Target, a DUF2188 domain-containing protein from Chlorobium: MKIKQDRTVYVREDGLWVNQLNMDPWTATHHATQNDALFAAREMLKTDGGGELTLLSADGAVEFQEMVCP

Starting binder, a nanobody (VHH): EVQLVESGGGLVQPGGSLTLSCAASGFTSRNYNMAWYRQAPGKKRELVAGIIVGRYTFYDDSVKGRFTISRDNAKNSVYLQMNSLRAEDTAVYYCARLEDYGPYDDELVWGQGTLVTVSS

The two are predicted to dock like this:
């Protein structure tokens, strides 16, 4: 089964952390810290039926990917 | 002024390939997330592929493995390589600058679109 709710967490140039829903980027949330963005992403994925969470470094490289289950 | 201009659309047979281009002006495209959307007749505009600052890419499941989004920072341009085209890929394709702001207005910039028709 494919999961449509994949999210990406990354940091903007101005230091603001983003929790993006990949297939609907307009619904992103913003956070002061990486941990807050990761927490939000995990909670939203749990609520939305699960999916893959990707954390990017400041240069756009993948730090990790994890599957979040409901 | 911020502009996105798409090109490269046309008529192609099923199984064929096309490369779409998106020329950005008025801003540095490498500083933004960029995406391709498409809209088939009678359907909502849908995201096809995106590229996040740096080089991370993501795709709608319907195009994964067939389409590749890329960026050429020296040309301030974004591309969509479309291979193994199918009739259901027929749509107007739009380049978009994705903007991720706080609780105020989001600014999403679109191009005029380029038509891709996949037909025998």
């Amino acid at each position: 089964m494919k999961i449509k709710q994949d999210r990406t967490v990354y940091v903007r140039e101005d230091g603001l952390w983003v929790n993006q829903l990949n297939m609907d980027p307009w619904t992103a949330t913003h956070h002061a810290t990486q941990n807050d963005a990761l927490f939000a992403a995990r909670e939203m994925l749990k609520t939305d039926g699960g999916g893959e969470l990707t954390l990017l470094s400041a240069d756009g490289a993948v730090e990790f990917q994890e599957m979040v289950c409901p | 002024e911020v502009q996105l201009v798409e090109s490269g659309g046309g008529l192609v047979q099923p199984g064929g390939s096309l490369t779409l281009s998106c020329a950005a002006s008025g801003f540095t495209s490498r500083n933004y997330n960029m995406a391709w959307y498409r809209q088939a007749p009678g359907k909502k505009r849908e995201l096809v592929a995106g590229i996040i600052v740096g080089r991370y890419t993501f795709y709608d499941d319907s195009v994964k493995g067939r389409f590749t989004i890329s960026r050429d920072n020296a040309k301030n341009s974004v591309y969509l390589q479309m291979n193994s085209l199918r009739a259901e890929d027929t749509a107007v394709y739009y380049c978009a600058r994705l903007e991720d702001y706080g609780p105020y207005d989001d600014e999403l910039v679109w191009g005029q679109g380029t038509l891709v028709t996949v037909s025998s």

The site spans several target strands and loops. The binder's CDR2 lies against target strand residues Thr8, Tyr10, Thr54 and Leu56, with CDR1 also reaching target Tyr10. Its framework and CDR3 meet a target loop carrying Met23, Pro25 and Trp26. Numbering is sequential along each chain and follows no antibody scheme.

All structures and binding outcomes here are computed, so they are plausible estimates rather than measurements. Each round makes substitutions in the running best, initially the starting binder.

Round 1. Binder Tyr56 hydrogen-bonds to target Thr54 and rests against target Thr54, Leu56 and Val62. Is predicted binding gained or reduced with Tyr56Met?

Result: Reduced. The variant cannot be placed reliably, so its contacts are unknown. Methionine is hydrophobic but lacks the ring and hydroxyl that probably suit this partly polar patch.

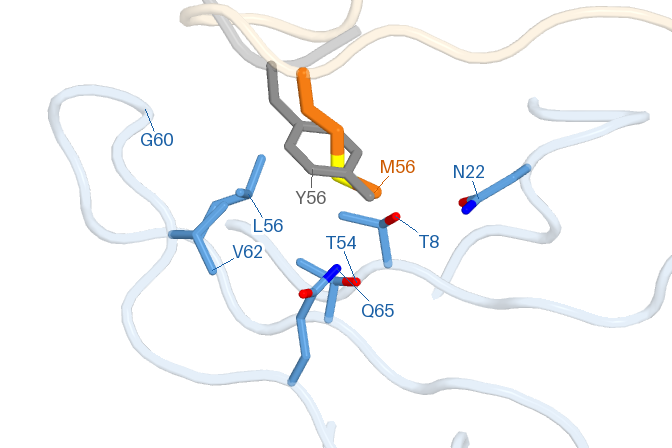
Tyr56Met near target Thr54, Leu56 and Val62, with the old side chain gray, the new one orange and target residues blue. Dashes in these pictures mark polar contacts in a single prediction; the discussion ignores those that don't recur across predictions.

Round 2. Binder Phe58 lies against target Asn22. What is the expected binding outcome of Phe58Gln?

Result: Probably diminished binding. The pose is uncertain, but a flexible, polar amide may cover this loop less well than a nonpolar ring.

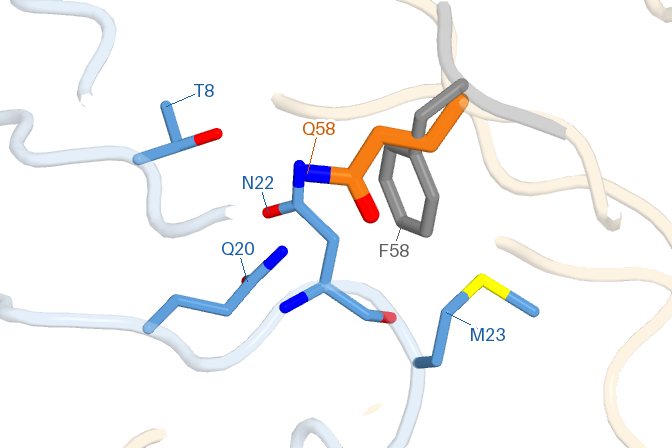
Phe58Gln near target Asn22 and Met23, with the variant laid onto the earlier design's pose.

Round 3. Binder Ile52 touches target Thr8, Tyr10 and Leu56, while binder Phe58 meets target Asn22. Is predicted binding preserved with Ile52Leu and Phe58Leu?

Result: Yes, essentially preserved, though no dependable pose emerges. Leucine keeps both positions hydrophobic, which may suffice. The starting binder remains the running best.

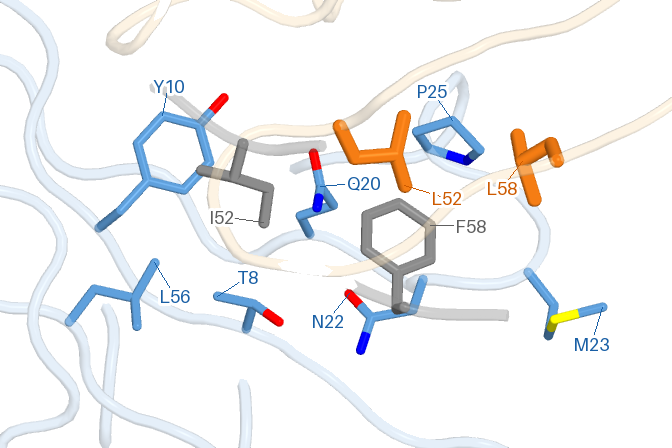
Ile52Leu and Phe58Leu near target Thr8, Tyr10, Asn22 and Leu56.

Round 4. Binder Arg30 and Asp106 have no consistent target contact. Is predicted binding gained or reduced with Arg30Ser and Asp106Trp?

Result: Gained, and both substitutions enter the running best. Binder Trp106 settles against target Trp26, plausibly burying aromatic surface. Elsewhere, binder Val53 reaches target Gly60, and binder Arg55 forms a salt bridge with target Asp59 and hydrogen-bonds to its backbone. Neither substitution can be credited alone.

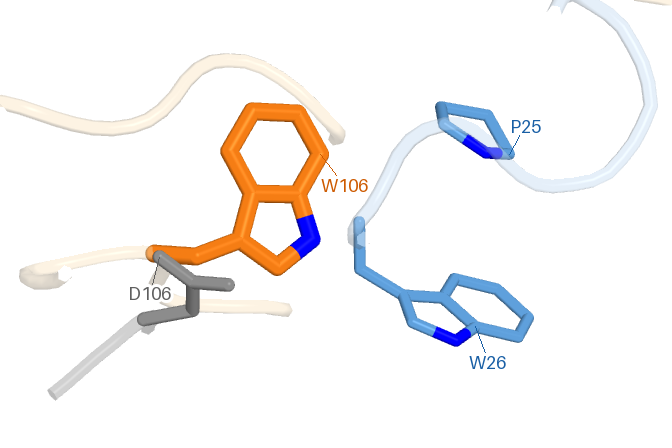
Asp106Trp near target Pro25 and Trp26.

Round 5. Binder Asn33, in CDR1, hydrogen-bonds to target Tyr10. What is the expected binding outcome of Asn33Glu?

Result: Probably greatly diminished binding, with no reliable pose. Burying a negative charge beside uncharged target residues is a likely cost.

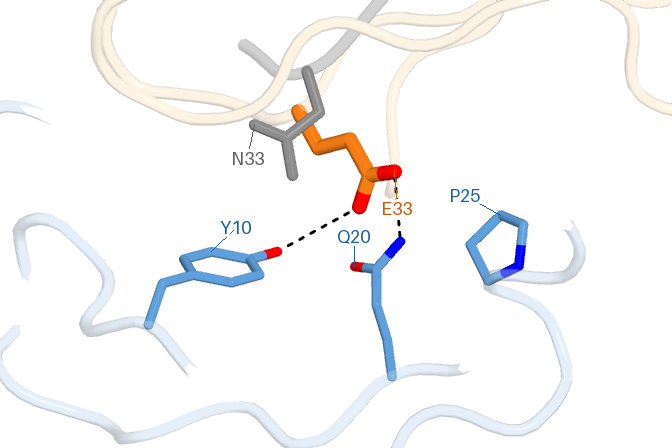
Asn33Glu near target Tyr10, Gln20 and Pro25.

Round 6. Binder Asp100, in CDR3, forms a salt bridge with target Arg12 and a hydrogen bond with target His30. Is predicted binding preserved in the Asp100Ile variant?

Result: Yes, essentially preserved, but the substitution is not kept. Isoleucine only grazes target Arg12, and binder Tyr101 loses a backbone hydrogen bond to that residue. These polar contacts may add little because water competes for them.

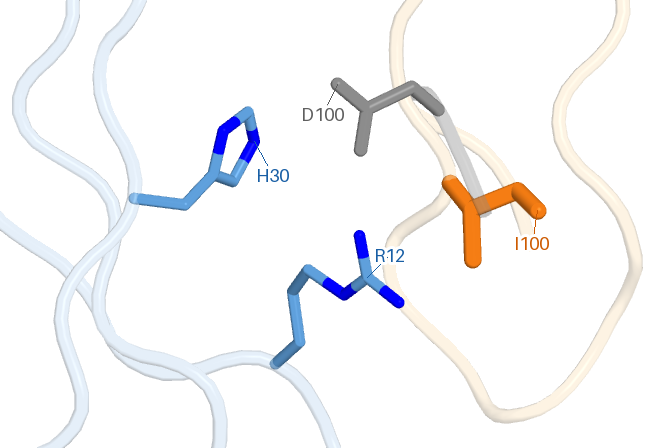
Asp100Ile near target Arg12 and His30.

Round 7. Binder Asn33 still hydrogen-bonds to target Tyr10. Is predicted binding gained or reduced with Asn33Phe?

Result: Gained by a wide margin, giving a new running best. Binder Phe33 lies against target Pro25, and aromatic rings often pair well with proline. CDR1 also engages more broadly: binder Ser30 hydrogen-bonds to target Glu13, and binder Tyr32 meets target Tyr10 and Arg12. This apparently outweighs the loss of binder Leu47's contact with target Pro25 and binder Arg55's bond to the target Asp59 backbone.

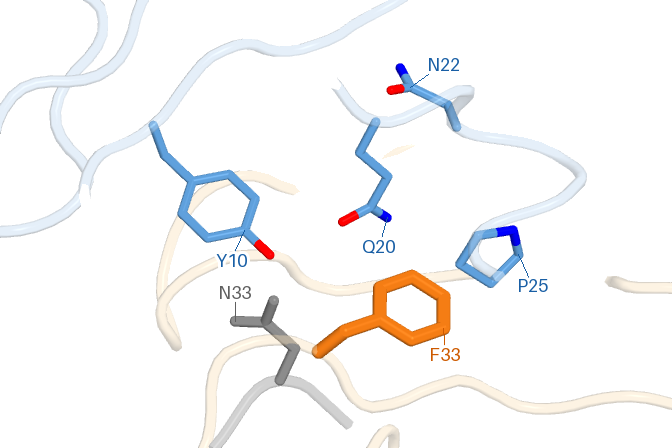
Asn33Phe near target Tyr10, Gln20 and Pro25.

Round 8. Binder Tyr56 hydrogen-bonds to target Thr54 and Gln65 and touches target Leu56 and Val62; binder Phe58 covers target Asn22 and Met23. What is the expected binding outcome of Tyr56Thr with Phe58His?

Result: Probably much weaker binding. The new contacts are uncertain. Threonine's shorter reach, histidine's polarity or both could be responsible.

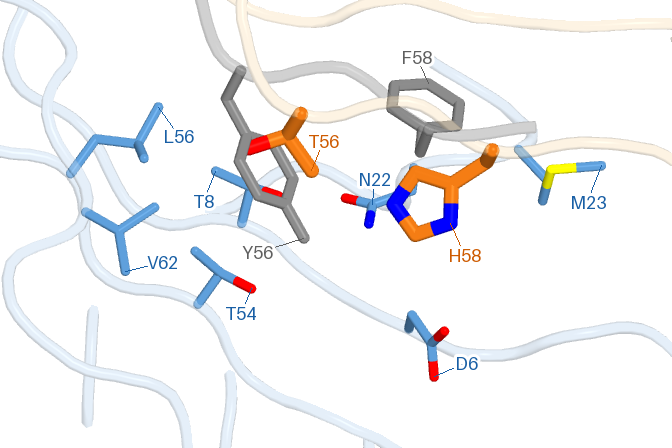
Tyr56Thr and Phe58His near target Asn22, Met23, Thr54 and Leu56.

Round 9. Binder Phe58 rests on target Asn22 and Met23. Is predicted binding preserved in the Phe58Ala variant?

Result: No, it is sharply reduced, and the binder cannot be placed with confidence. A methyl group is probably too small to cover this loop.

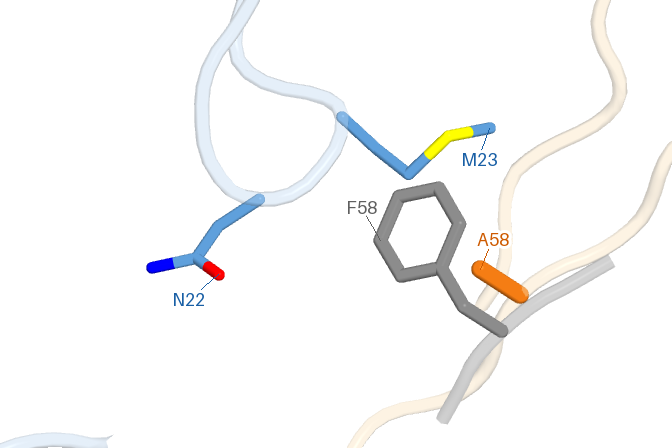
Phe58Ala near target Asn22 and Met23.

Round 10. Binder Arg55 pairs with the charge of target Asp59 and lies along target Gly60 and Ala61; binder Gly102 brushes target Arg12 and His30. Is predicted binding gained or reduced with Arg55Tyr and Gly102Leu?

Result: Greatly reduced, with no trustworthy pose. Tyrosine cannot form the salt bridge, and leucine may crowd or restrict CDR3, but their effects cannot be separated.

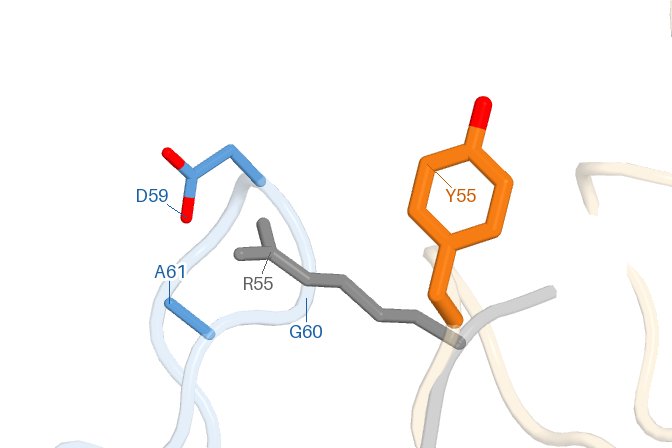
Arg55Tyr near target Asp59, Gly60 and Ala61.

Round 11. Binder Val53, in CDR2, touches target Tyr10 and Gly60. What is the expected binding outcome of Val53Leu?

Result: Probably improved binding, and Leu53 joins the running best. It keeps the same partners, so its longer side chain may simply fill the space better. Binder Leu47 regains target Pro25, binder Asp100 trades a backbone hydrogen bond to target Arg12 for packing, and binder Pro103 stops packing against target His30.

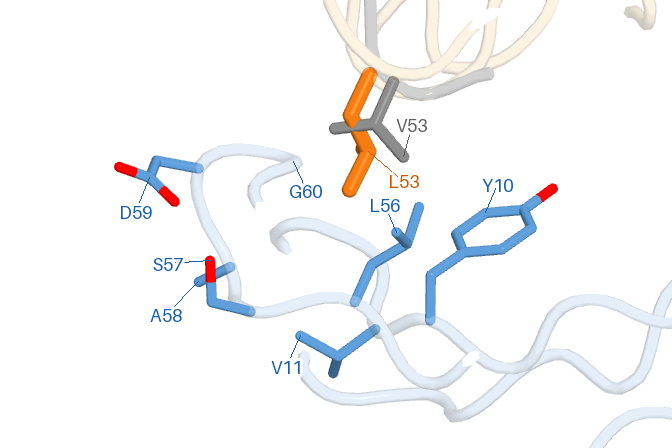
Val53Leu near target Tyr10, Leu56 and Gly60.

Round 12. Binder Tyr32 contacts target Tyr10 and Arg12, and binder Asp100 forms a salt bridge with that arginine. Is predicted binding preserved with Tyr32Trp and Asp100Ile?

Result: Yes, essentially preserved, and the running best stands. Binder Trp32 only skims target Glu13, while binder Ile100 leans on target Arg12. Binder Ser30 no longer packs against target Glu13, and binder Trp106 loses a hydrogen bond to the target Trp26 backbone. This salt bridge again seems dispensable.

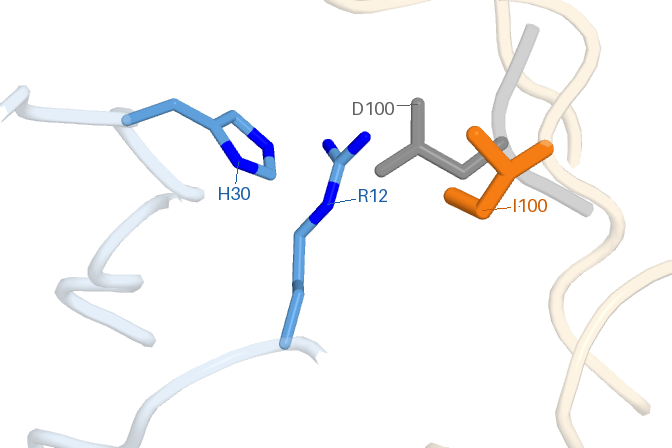
Asp100Ile beside target Arg12 and His30.

Round 13. Binder Ile52 sits against target Thr8, Tyr10 and Leu56. Is predicted binding gained or reduced with Ile52Gln?

Result: Greatly reduced, even though glutamine hydrogen-bonds to target Tyr10 and Gln20 and still touches target Leu56. Those bonds probably fail to repay the cost of stripping water from an amide. Binder Tyr32 also loses target Arg12, and binder Leu47 loses target Pro25.

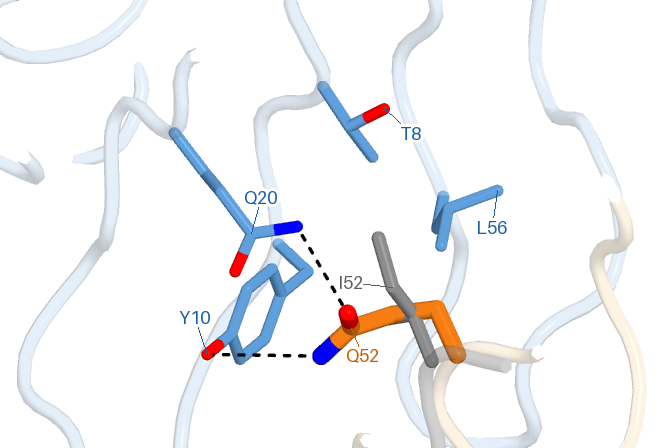
Ile52Gln near target Thr8, Tyr10, Gln20 and Leu56.

Round 14. Binder Trp106 and Leu108 both contact target Trp26; Trp106 also hydrogen-bonds to its backbone and touches target His30. What is the expected binding outcome of Trp106Leu with Leu108Lys?

Result: Probably diminished binding. Neither new residue holds a lasting contact, and CDR1 contacts shift too. Uncovering target Trp26 is a likely cause, though each substitution's share is unknown.

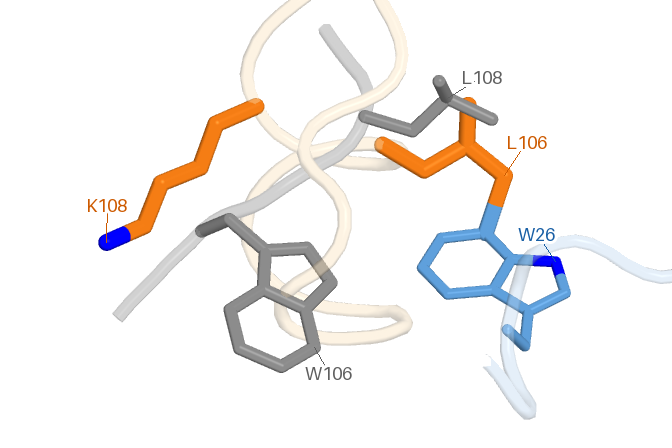
Trp106Leu and Leu108Lys near target Trp26, with the old binder laid onto the new pose.

Round 15. In the running best, now carrying Leu53, Phe58 still covers target Asn22 and Met23. Is predicted binding preserved with Phe58Ala here?

Result: No, it is reduced. Alanine retains only target Met23, which binder Phe33, Ile52 and Tyr56 now also touch, while binder Asp60 loses it. This rearrangement may explain why the drop is smaller than in round 9.

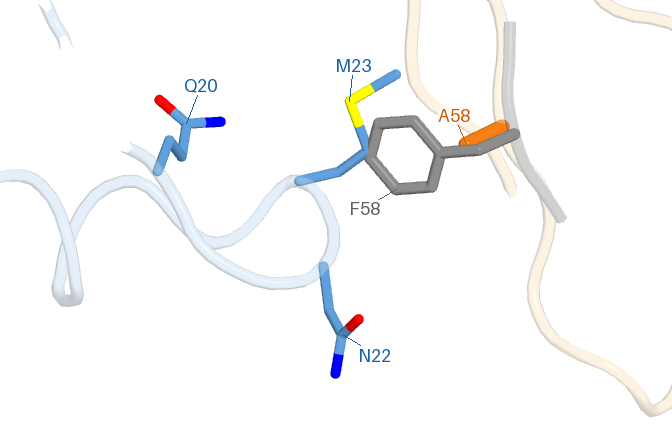
Phe58Ala near target Gln20, Asn22 and Met23.

Round 16. Binder Ser30 hydrogen-bonds to target Glu13, and binder Tyr32 lies against target Tyr10 and Arg12. Is predicted binding gained or reduced with Ser30Arg and Tyr32Trp?

Result: Neither; it is about the same, and the pair is not kept. Binder Arg30 touches target Glu13 without the hydrogen bond, and binder Trp32 keeps tyrosine's partners. Both positions appear tolerant.

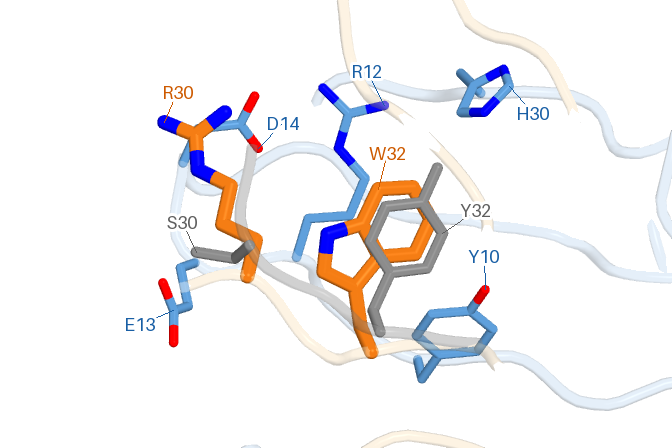
Ser30Arg and Tyr32Trp near target Tyr10, Arg12 and Glu13.

Round 17. Binder Arg55 forms a salt bridge with target Asp59 and contacts target Gly60 and Ala61. What is the expected binding outcome of Arg55Asn?

Result: Probably greatly diminished binding. Asparagine touches only target Gly60, and a new contact between binder Leu53 and target Leu56 does not compensate. Arginine's charge and reach likely both suit this loop.

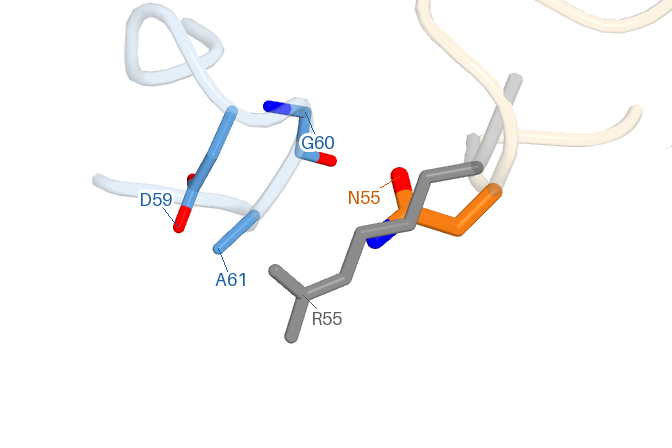
Arg55Asn near target Asp59, Gly60 and Ala61.

Round 18. Binder Phe33 meets target Pro25, and binder Leu53 meets target Tyr10 and Gly60. Is predicted binding preserved with Phe33Gly and Leu53Gly?

Result: No, it falls steeply, and the pose is unresolved. Removing both side chains probably leaves gaps and loosens the binder's loops.

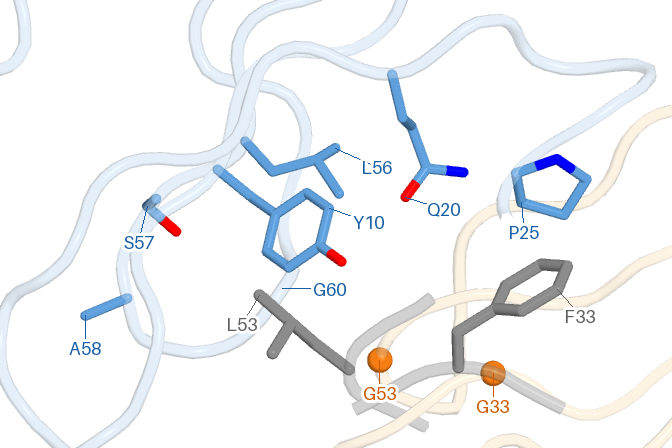
Phe33Gly and Leu53Gly near target Tyr10, Pro25 and Gly60.

Round 19. Binder Leu53 contacts target Tyr10 and Gly60, while binder Asp100 pairs with target Arg12. Is predicted binding gained or reduced with Leu53Gly and Asp100Tyr?

Result: Greatly reduced. Binder Gly53 scarcely reaches target Asp59 and Gly60, binder Tyr100 rests on target Arg12, and binder Ser30 loses target Glu13. Since position 100 tolerates isoleucine, the missing leucine is the likelier cause, but tyrosine's bulk could contribute.

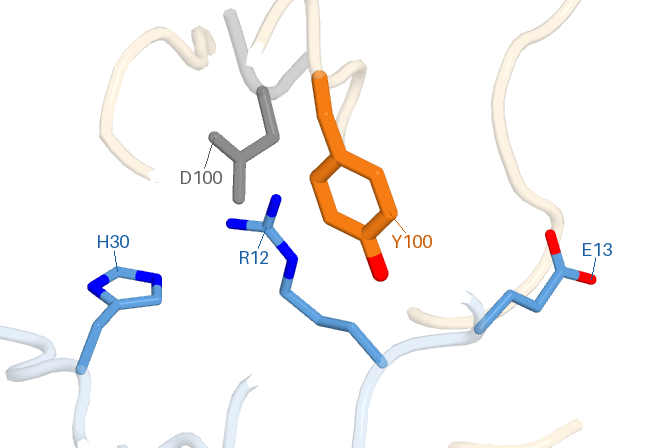
Asp100Tyr near target Arg12, Glu13 and His30.

The overall best is the round 11 design, carrying Arg30Ser, Asn33Phe, Val53Leu and Asp106Trp. It is predicted to bind far better than the starting binder, and its interface is modelled with confidence.

Its sequence: EVQLVESGGGLVQPGGSLTLSCAASGFTSSNYFMAWYRQAPGKKRELVAGIILGRYTFYDDSVKGRFTISRDNAKNSVYLQMNSLRAEDTAVYYCARLEDYGPYDWELVWGQGTLVTVSS

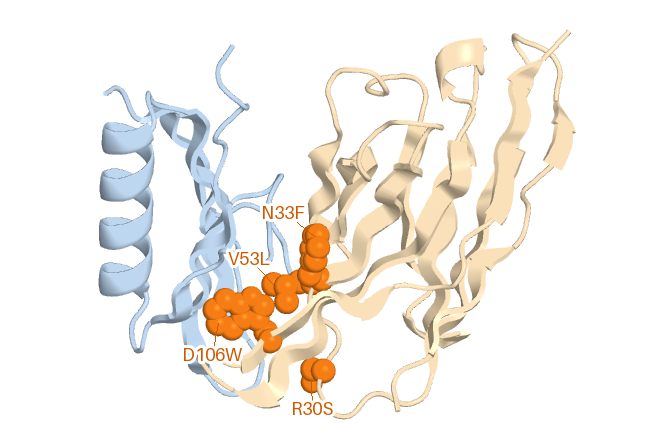
The whole final complex, with the target pale blue, the binder pale orange and the side chains that differ from the start as orange spheres.

Against this target, the predictions favor a hydrophobic centre in CDR2: isoleucine or perhaps leucine at binder position 52 and leucine at 53, both against target Tyr10, and tyrosine at 56 over target Thr54, Leu56 and Val62. Beside them, they favor a long, positive side chain, binder Arg55, facing target Asp59.

Along the target loop from Asn22 to Trp26, they favor large nonpolar side chains: binder Phe58 on target Asn22 and Met23, and binder Phe33 on target Pro25. Binder Trp106 and Leu108 on target Trp26 fit this pattern, although their support comes only from paired substitutions. Binder positions 30, 32 and 100 appear more forgiving.

The predictions disfavor a negative charge at binder position 33, glutamine at 52 or 58, methionine at 56, loss of the arginine at 55, and cutting the central side chains down to alanine or glycine. New hydrogen bonds are not expected to make up for lost hydrophobic fit at the centre of this site.